Mutations at a nanobody interface with a sugar phosphate isomerase

The surface covered by this nanobody is a patch of loops and neighbouring helices on a sugar phosphate isomerase from the TACK group of archaea. It combines hydrophobic side chains, exposed backbone and charged residues.

Target sequence: MKVALQLYTVRDKMARDYLSTLRGVRDVGYRAVEFAGHPFGTVEAGELRDVLKRLGLKPVSAHVGFNLIESQPDMVFCYAKEVGLEYIVSEPDVRAIKSLEDCLKVAEKMEAMGGKAREYGLKFGMHNHAIEFEKKIGGDTVYNILVENTSPSLVFFQPDVYWVFYAGYDPCDVIRSLKGRCDLVHLKDMKDEVSKDMVELGQGVIDMRAVIDACNEAGTEWGIVENDRPTMDSIESVRVALEYLKRNFRVE

Starting nanobody sequence: QVQLAESGGGLVQAGGSLRLSCAASGRIFFNYNMGWFRQAPGKERDFVAGIELWSGTTYYADSVKGRFTITRDNYKNTLYLQMDSLKPEDTAVYYCKGGRRIYSSTDKEDVWGQGTLVTVSS

Predicted complex (target, then binder):
């Protein structure tokens, strides 16, 4: 399994000076990144591609707003292709889903996005928070309805182990159920079940050994580090997370 | 051609709510991060809230966290600022901004609306 960093973890620094922040990420040992905002979409694609090549950083994926992909798919996918991405990840507004018909309409949109992404040589998929597992329609989770109503060849899923665990589900079961459809997995840890605070990998209660074993069984290519609220300086936080992974697992 | 146009300002009592709108041209709306700044009389223009174009990531000044919500509607090319639990110190002219950097108000390439006045009475 290869390791990437979700740049949302260092977003305050990225927004202020993205070039120095990317150098910092590279210097602590990352060689691959997932975008969530600037510079993705705001820097000219050829310029961003050249910066990433110069820094030796692989642009694996990006989180892009669902409504933007729906309204401007060619713009998004053309940009992503020129930068050199393999994956585009999005998240529908589950709060707006109130019926099975709503779920099926969202699934149809995701299917269309997946088909469009494939025209650009890209893969399209869905990220989750807790609400996808907490909200149920007819006794089934919105997450499972979307999985069952999208084609594995067109739509992948990027489970977030922290948010799955937060919702009361076993991240390992979810990952195994997505065998062949979960090339990307977000690795986040939870301090304890009382506070549910995010904490650096290996310092919480989520069984990362079991999670990574499930990822390997399911064919996950990228374990993507993320922490929404680092307990320390954000660059030091992502360094510690990478050190934990390298010390305890066979990762690249 | 009008690039950014704010609306929804007005007089409101403390504890009240307002929703500001910013209508943007597609060229601005789909090429820039968007945000709200405000300027009280005799003060510099201060950051209020911002939203990244492609990720939807939001940012807030500490003074408005938990009270204000920035959103964007890509179908209508419209940016919103929902302002709840308003305080007299929120009184200012509110400006919509399009630009590359979320927090900056000094970039030459930034695009600004004309502003809309919000007055919060005690």
């Amino acid at each position: 399994m290869k390791v990437a960093l979700q740049l949302y973890t260092v977003r305050d620094k990225m927004a202020r000076d993205y070039l120095s922040t990317l150098r910092g990420v590279r210097d602590v040992g990352y060689r691959a990144v997932e975008f969530a905002g600037h510079p993705f979409g705001t820097v000219e694609a050829g310029e961003l591609r050249d910066v990433l090549k110069r820094l030796g950083l692989k642009p694996v994926s990006a989180h892009v707003g669902f409504n933007l992909i729906e309204s401007q798919p060619d713009m998004v996918f053309c940009y992503a292709k020129e930068v050199g991405l393999e994956y585009i990840v999005s998240e529908p507004d589950v709060r707006a889903i109130k019926s099975l018909e709503d779920c099926l309409k969202v699934a149809e949109k995701m299917e269309a996005m997946g088909g469009k992404a494939r025209e650009y040589g890209l893969k399209f998929g869905m990220h989750n928070h807790a609400i996808e597992f907490e909200k149920k329609i007819g006794g089934d989770t919105v997450y499972n309805i979307l999985v069952e109503n999208t084609s594995p060849s067109l739509v992948f899923f990027q489970p977030d182990v922290y948010w799955v665990f937060y919702a009361g589900y076993d991240p390992c079961d979810v990952i195994r159920s997505l065998k062949g459809r979960c090339d990307l997995v977000h690795l986040k840890d939870m301090k304890d079940e009382v506070s549910k605070d995010m904490v650096e990998l290996g310092q919480g209660v989520i069984d990362m050994r079991a999670v990574i074993d499930a990822c390997n069984e399911a064919g996950t290519e990228w374990g993507i580090v993320e922490n929404d609220r680092p307990t320390m300086d954000s660059i030091e936080s992502v360094r510690v997370a990478l050190e934990y992974l390298k010390r305890n697992f066979r990762v690249e | 051609q009008v690039q950014l146009a704010e609306s929804g300002g007005g007089l409101v009592q403390a504890g009240g709510s307002l929703r500001l709108s910013c209508a943007a041209s597609g060229r601005i709306f789909f090429n820039y991060n968007m945000g709200w700044f405000r300027q009280a009389p005799g003060k510099e223009r201060d950051f209020v809230a911002g939203i990244e174009l492609w990720s939807g990531t939001t940012y807030y000044a500490d003074s408005v966290k938990g009270r204000f919500t920035i959103t964007r509607d890509n179908y209508k090319n419209t940016l919103y600022l929902q302002m709840d639990s308003l305080k007299p110190e929120d009184t200012a002219v509110y400006y919509c901004k399009g630009g590359r950097r979320i927090y900056s108000s000094t970039d030459k390439e930034d695009v600004w609306g004309q502003g809309t006045l919000v007055t919060v009475s005690s």

All structures and binding outcomes described here are computed predictions, not measurements. Residues are numbered sequentially along each chain, without an antibody numbering scheme. Mutations are always in the binder, and each round is compared with the baseline, the best design up to that point.

In round 1, as a result of Glu52Asp and Thr57Met in CDR2, predicted affinity increases. Asp52 keeps the packing against target Gly37 and adds a hydrogen bond to the His38 backbone, while the longer Met57 extends a contact with target Tyr8 to Ala36. Either could explain the gain, which comes despite binder Phe30 losing its packing and Trp54 a hydrogen bond. Both mutations enter the baseline.

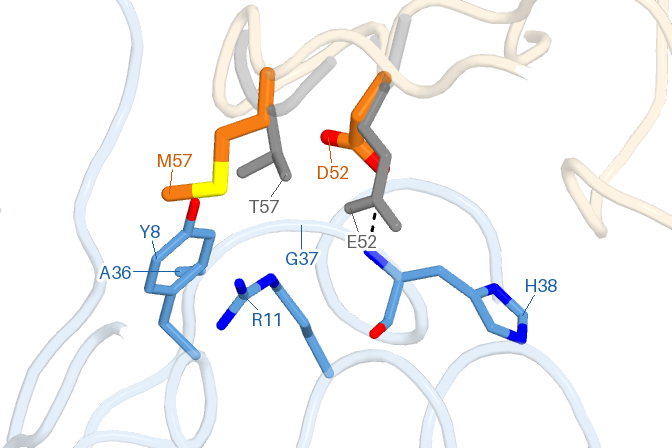
Glu52Asp and Thr57Met near target Tyr8, Ala36, Gly37 and His38, with old side chains in gray, new ones in orange and target residues in blue. In every panel, a dashed line is a polar contact in that particular model; the discussion ignores those that don't recur across predictions.

Introduced in round 2, Leu53Glu and Ser55Gln in CDR2 are a setback for predicted binding. In the baseline, Leu53 grazes target Leu68 and Ser55 rests against Ala36. The variant cannot be placed reliably, so its contacts are unknown, though a carboxylate beside a leucine is a plausible liability. Neither mutation is kept.

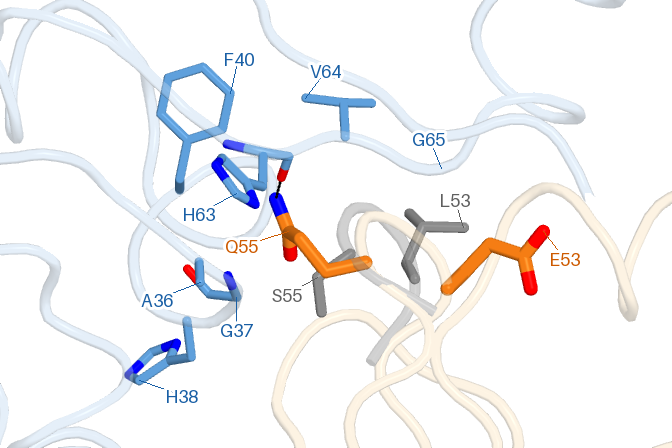
Leu53Glu and Ser55Gln near target Ala36, Gly37, His63 and Val64.

Versus the baseline, the round 3 variant, Phe30His in CDR1 with Ser55Met, is predicted to bind far better. Where serine reached only target Ala36, Met55 also lies against Gly37, His63 and Val64, apparently filling unused space. His30 turns a faint contact with target Gln72 into a backbone hydrogen bond. Elsewhere, binder Asn33 and Trp54 gain hydrogen bonds to the target Gly41 backbone and Leu53 settles against Leu68, while Asp52 and Met57 lose contacts. Both mutations are carried forward.

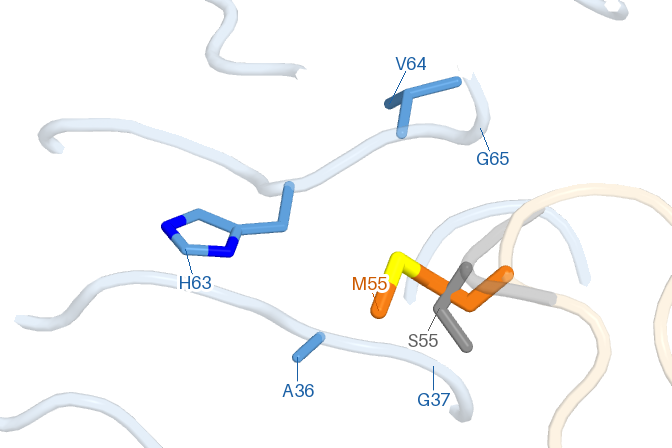
Ser55Met among target Ala36, Gly37, His63 and Val64.

In round 4, with Asn33Asp in CDR1 and Arg100His in CDR3, predicted affinity falls sharply. No dependable pose emerges. Aspartate lacks the amide with which Asn33 can donate a hydrogen bond to target Gly41, and the shorter, mostly neutral histidine is unlikely to reproduce the Arg100 salt bridge to Glu44. The baseline stands.

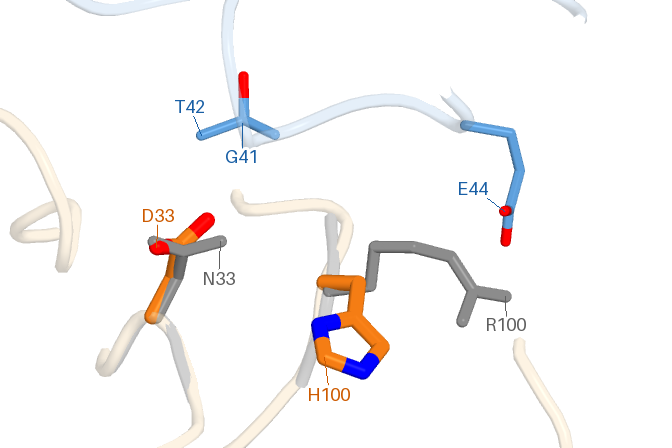
Asn33Asp and Arg100His overlaid on the baseline pose, near target Gly41, Thr42 and Glu44.

Introduced alone in round 5, Met55Thr is a major setback for modelled binding. Threonine reaches only target Ala36, giving up Gly37, His63 and Val64. The pose shifts, and new hydrogen bonds from binder Asp52 and Arg100 do not make up for contacts lost there and at His30, Asn33 and Leu53. The reach of methionine appears to help seat the whole binder, and Met55 stays.

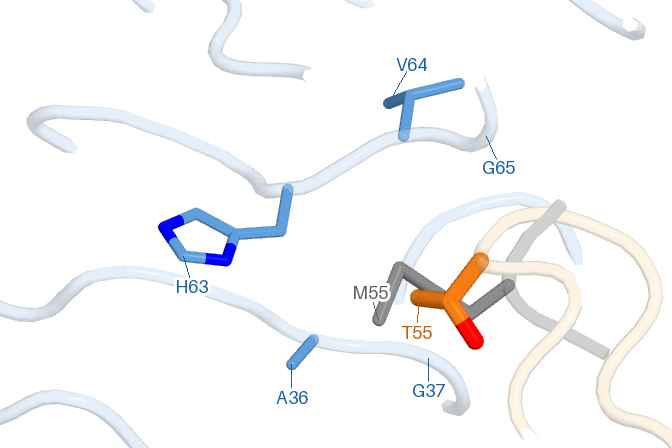
Met55Thr beside target Ala36, Gly37, His63 and Val64.

Against the baseline, Asp52Glu with Tyr103Met in CDR3 is predicted to bind much worse in round 6. Position 52 makes only slight contact with either residue. Tyr103 hydrogen-bonds to the target Ala15 backbone and leans on His38, whereas methionine, lacking both ring and hydroxyl, merely rests on Ala15. Binder Asn33 also loses its hydrogen bond, and Met55 its contact with Gly37. The tyrosine is the likelier source of the loss, although the pairing leaves this open. Both mutations are dropped.

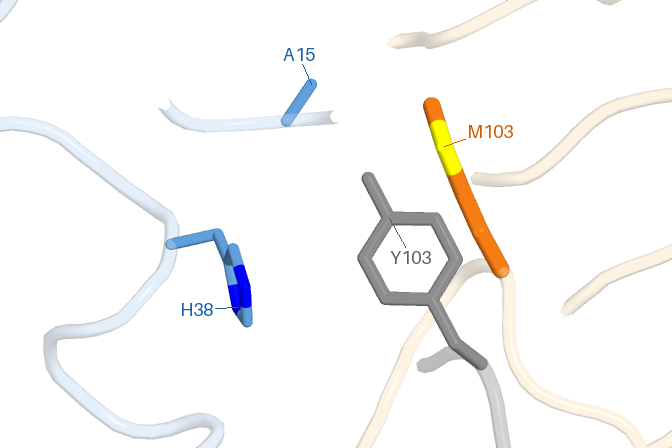
Tyr103Met beside target Ala15 and His38.

In round 7, following Trp54Ser in CDR2 and Arg100Tyr, computed affinity drops steeply. Trp54 occupies a largely hydrophobic pocket formed by target Phe40, Gly41, Val64, Leu68, Met75, Val76 and Tyr79. Serine would leave it mostly empty, and tyrosine cannot form the salt bridge to Glu44. The variant has no reliable placement and is set aside.

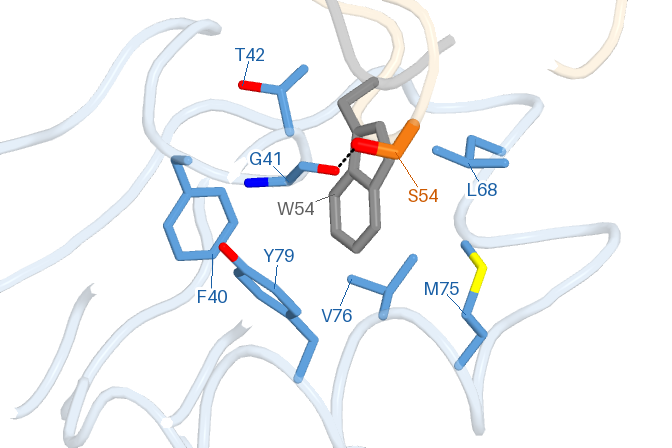
Trp54Ser with target Phe40, Leu68, Met75, Val76 and Tyr79.

Introduced into CDR3 in round 8, Arg100Glu and Arg101Phe are unfavorable for predicted binding. The arginines pair with target Glu44 and Glu47, respectively. Glu100 only brushes the loop from Gly41 to Glu44, and Phe101 lies against Val43 and Glu44. This packing seems a poor exchange for charge pairing on an acidic surface, and the arginines remain.

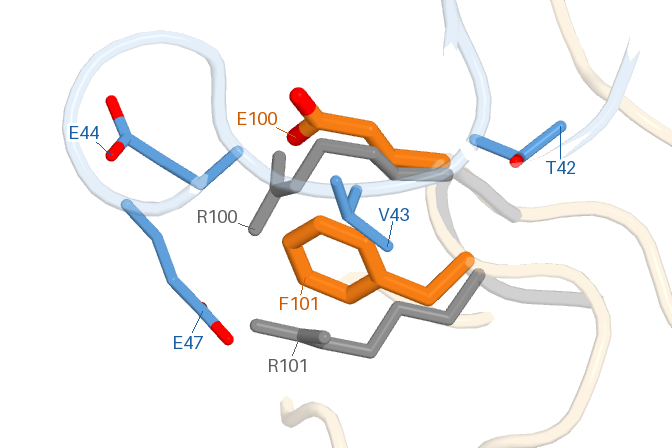
Arg100Glu and Arg101Phe near target Val43, Glu44 and Glu47.

Compared with the baseline, Trp54Phe is predicted to bind better in round 9. Phenylalanine retains most of the pocket contacts and the backbone-to-backbone hydrogen bond with target Gly65. It gives up the hydrogen bond to Gly41 and the contact with Met75, which binder Leu53 takes over. The smaller ring may fit more comfortably, although the contacts alone do not explain the gain. Phe54 joins the baseline.

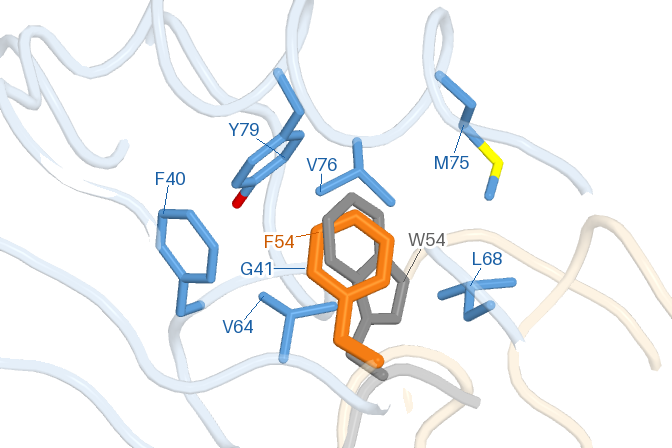
Trp54Phe among target Phe40, Val64, Leu68, Met75, Val76 and Tyr79.

In round 10, as a result of Asp52Glu and Tyr59Asn in CDR2, predicted affinity decreases greatly. Glu52 makes firmer contact than aspartate, lying against target Gly37, His38 and Thr42 and hydrogen-bonding to the His38 backbone. However, Tyr59 had bonded to that backbone and covered Ala15 and His38, and the shorter Asn59 hardly reaches Ala15. Binder Ile102 gains a backbone hydrogen bond, but Arg100 loses its packing and salt bridge. These losses probably outweigh the gains, and the baseline is unchanged.

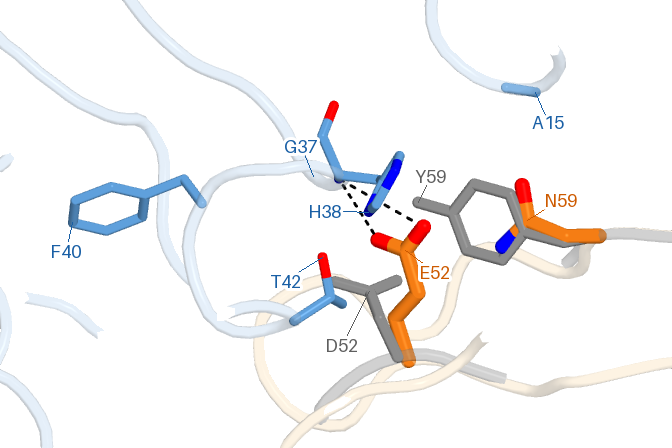
Asp52Glu and Tyr59Asn near target Ala15, Gly37, His38 and Thr42.

Introduced in round 11, Leu53Met with Ile102Leu in CDR3 is a roughly neutral change for predicted binding. Met53 covers target Leu68 and Met75 as leucine did, and Leu102 stays on Thr42 while adding a backbone hydrogen bond to it. Binder Phe54 gains contact with Met75, and Arg100 loses packing. These hydrophobic exchanges seem tolerated, but are not adopted.

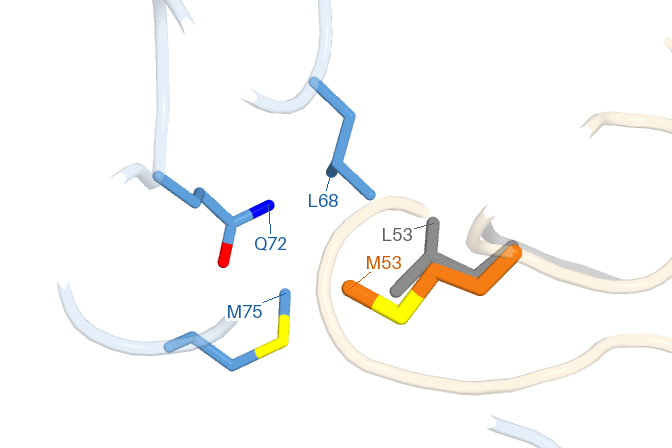
Leu53Met beside target Leu68, Gln72 and Met75.

Relative to the baseline, Tyr59Arg with Tyr103Trp is expected to bind far worse in round 12. Both tyrosines lie against target His38 and hydrogen-bond to backbone, Tyr59 at His38 and Tyr103 at Ala15. The variant yields no trustworthy pose, perhaps because neither replacement can position a ring and a polar group in the same way. The tyrosines are retained.

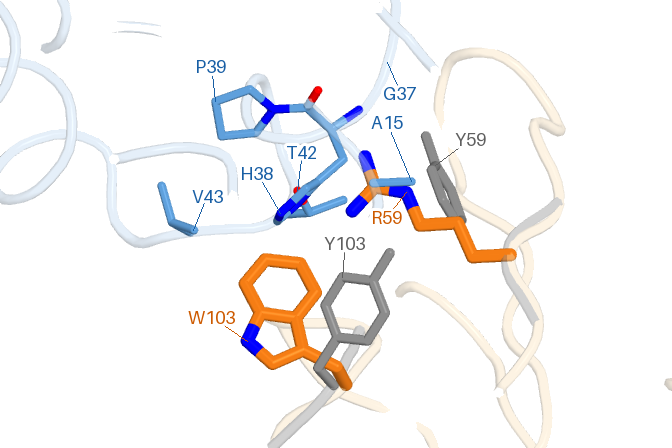
Tyr59Arg and Tyr103Trp overlaid on the baseline pose, near target Ala15, His38 and Pro39.

In round 13, after Asn33Thr and Leu53Val, modelled affinity is much lower. The binding pose becomes uncertain. Both replacements are shorter and beta-branched, so Thr33 may fall short of the target Gly41 backbone, and Val53 of Leu68 and Met75. Neither is carried forward.

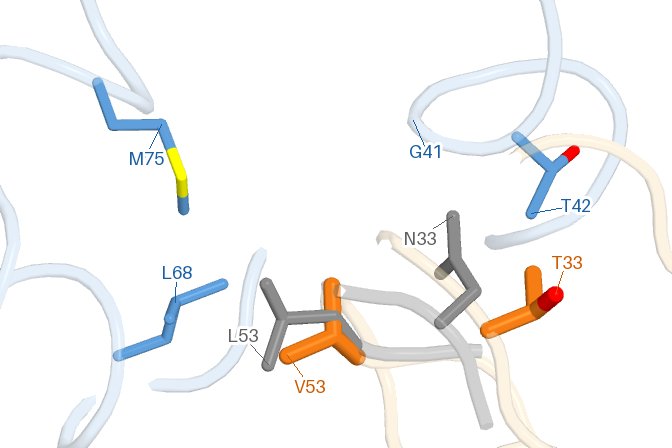
Asn33Thr and Leu53Val near target Gly41, Thr42, Leu68 and Met75.

Introduced alone in round 14, Phe54Pro is severely detrimental to predicted binding. No credible placement is found. Proline removes the aromatic ring from the pocket, restricts the CDR2 backbone and lacks the amide hydrogen that may serve the bond to target Gly65. Any of these could contribute, and Phe54 stays.

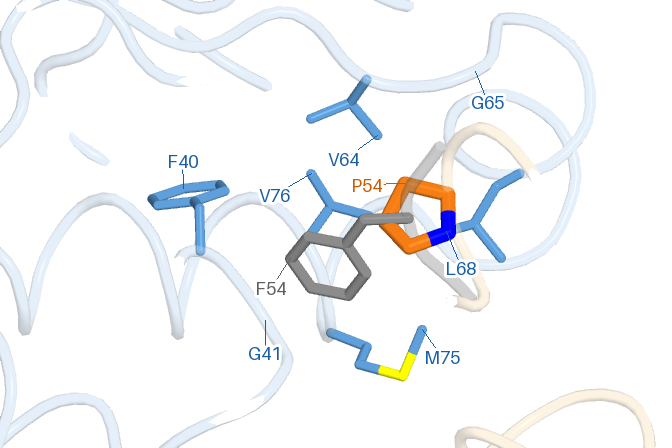
Phe54Pro overlaid on the baseline pose, among target Phe40, Val64, Gly65 and Leu68.

Versus the baseline, Phe54Trp with Arg101Gly is predicted to bind far worse in round 15. Tryptophan recovers its contact with target Met75 and its hydrogen bond to Gly41, while binder Leu53 loses Met75. Gly101 forfeits the salt bridge to Glu47 and only skims Thr42, and neighbouring Arg100 loses packing. Round 9 already favored phenylalanine, but the larger gap here suggests that removing Arg101 adds to the cost. The variant is not kept.

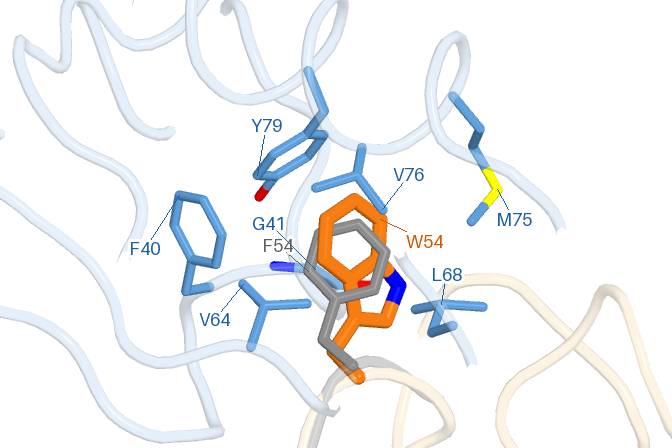
Phe54Trp among target Phe40, Gly41, Leu68, Met75 and Tyr79.

The best design overall is that of round 9, carrying Phe30His, Glu52Asp, Trp54Phe, Ser55Met and Thr57Met. It has a confidently modelled interface and is predicted to bind far better than the starting nanobody.

Final sequence: QVQLAESGGGLVQAGGSLRLSCAASGRIFHNYNMGWFRQAPGKERDFVAGIDLFMGMTYYADSVKGRFTITRDNYKNTLYLQMDSLKPEDTAVYYCKGGRRIYSSTDKEDVWGQGTLVTVSS

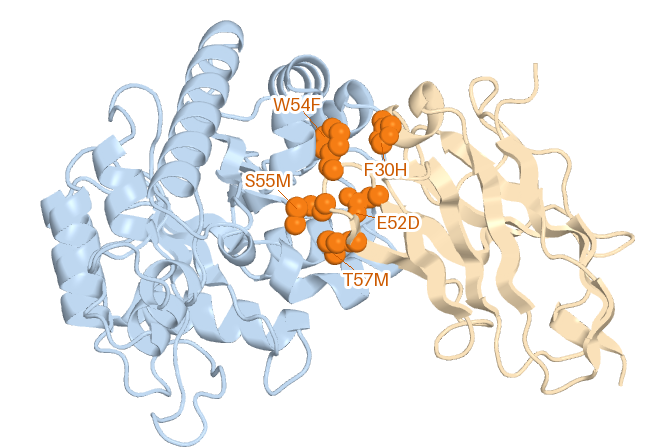
The final complex, with the target in pale blue, the binder in pale orange and side chains that differ from the start as orange spheres.

For this target, the predictions favor a hydrophobic CDR2 core. Binder position 54 suits an aromatic ring, phenylalanine over tryptophan, in the pocket lined by target Phe40, Val64, Leu68, Val76 and Tyr79. Position 55 suits a long, flexible methionine reaching His63 and Val64. Single mutations support both preferences and argue against Pro54 and Thr55.

The remaining preferences rest on paired mutations and modelled contacts, and are less certain. They are leucine or methionine at binder position 53 over target Leu68 and Met75, methionine at 57 against Tyr8 and Arg11, and isoleucine or leucine at 102 on Thr42. Around this core, the predictions favor Asn33 bonding to the target Gly41 backbone, Tyr59 and Tyr103 engaging Ala15 and His38, and Arg100 and Arg101 facing Glu44 and Glu47. They disfavor shortening the hydrophobic side chains, replacing the tyrosines or removing the positive charges, and an added hydrogen bond does not by itself signal better predicted binding.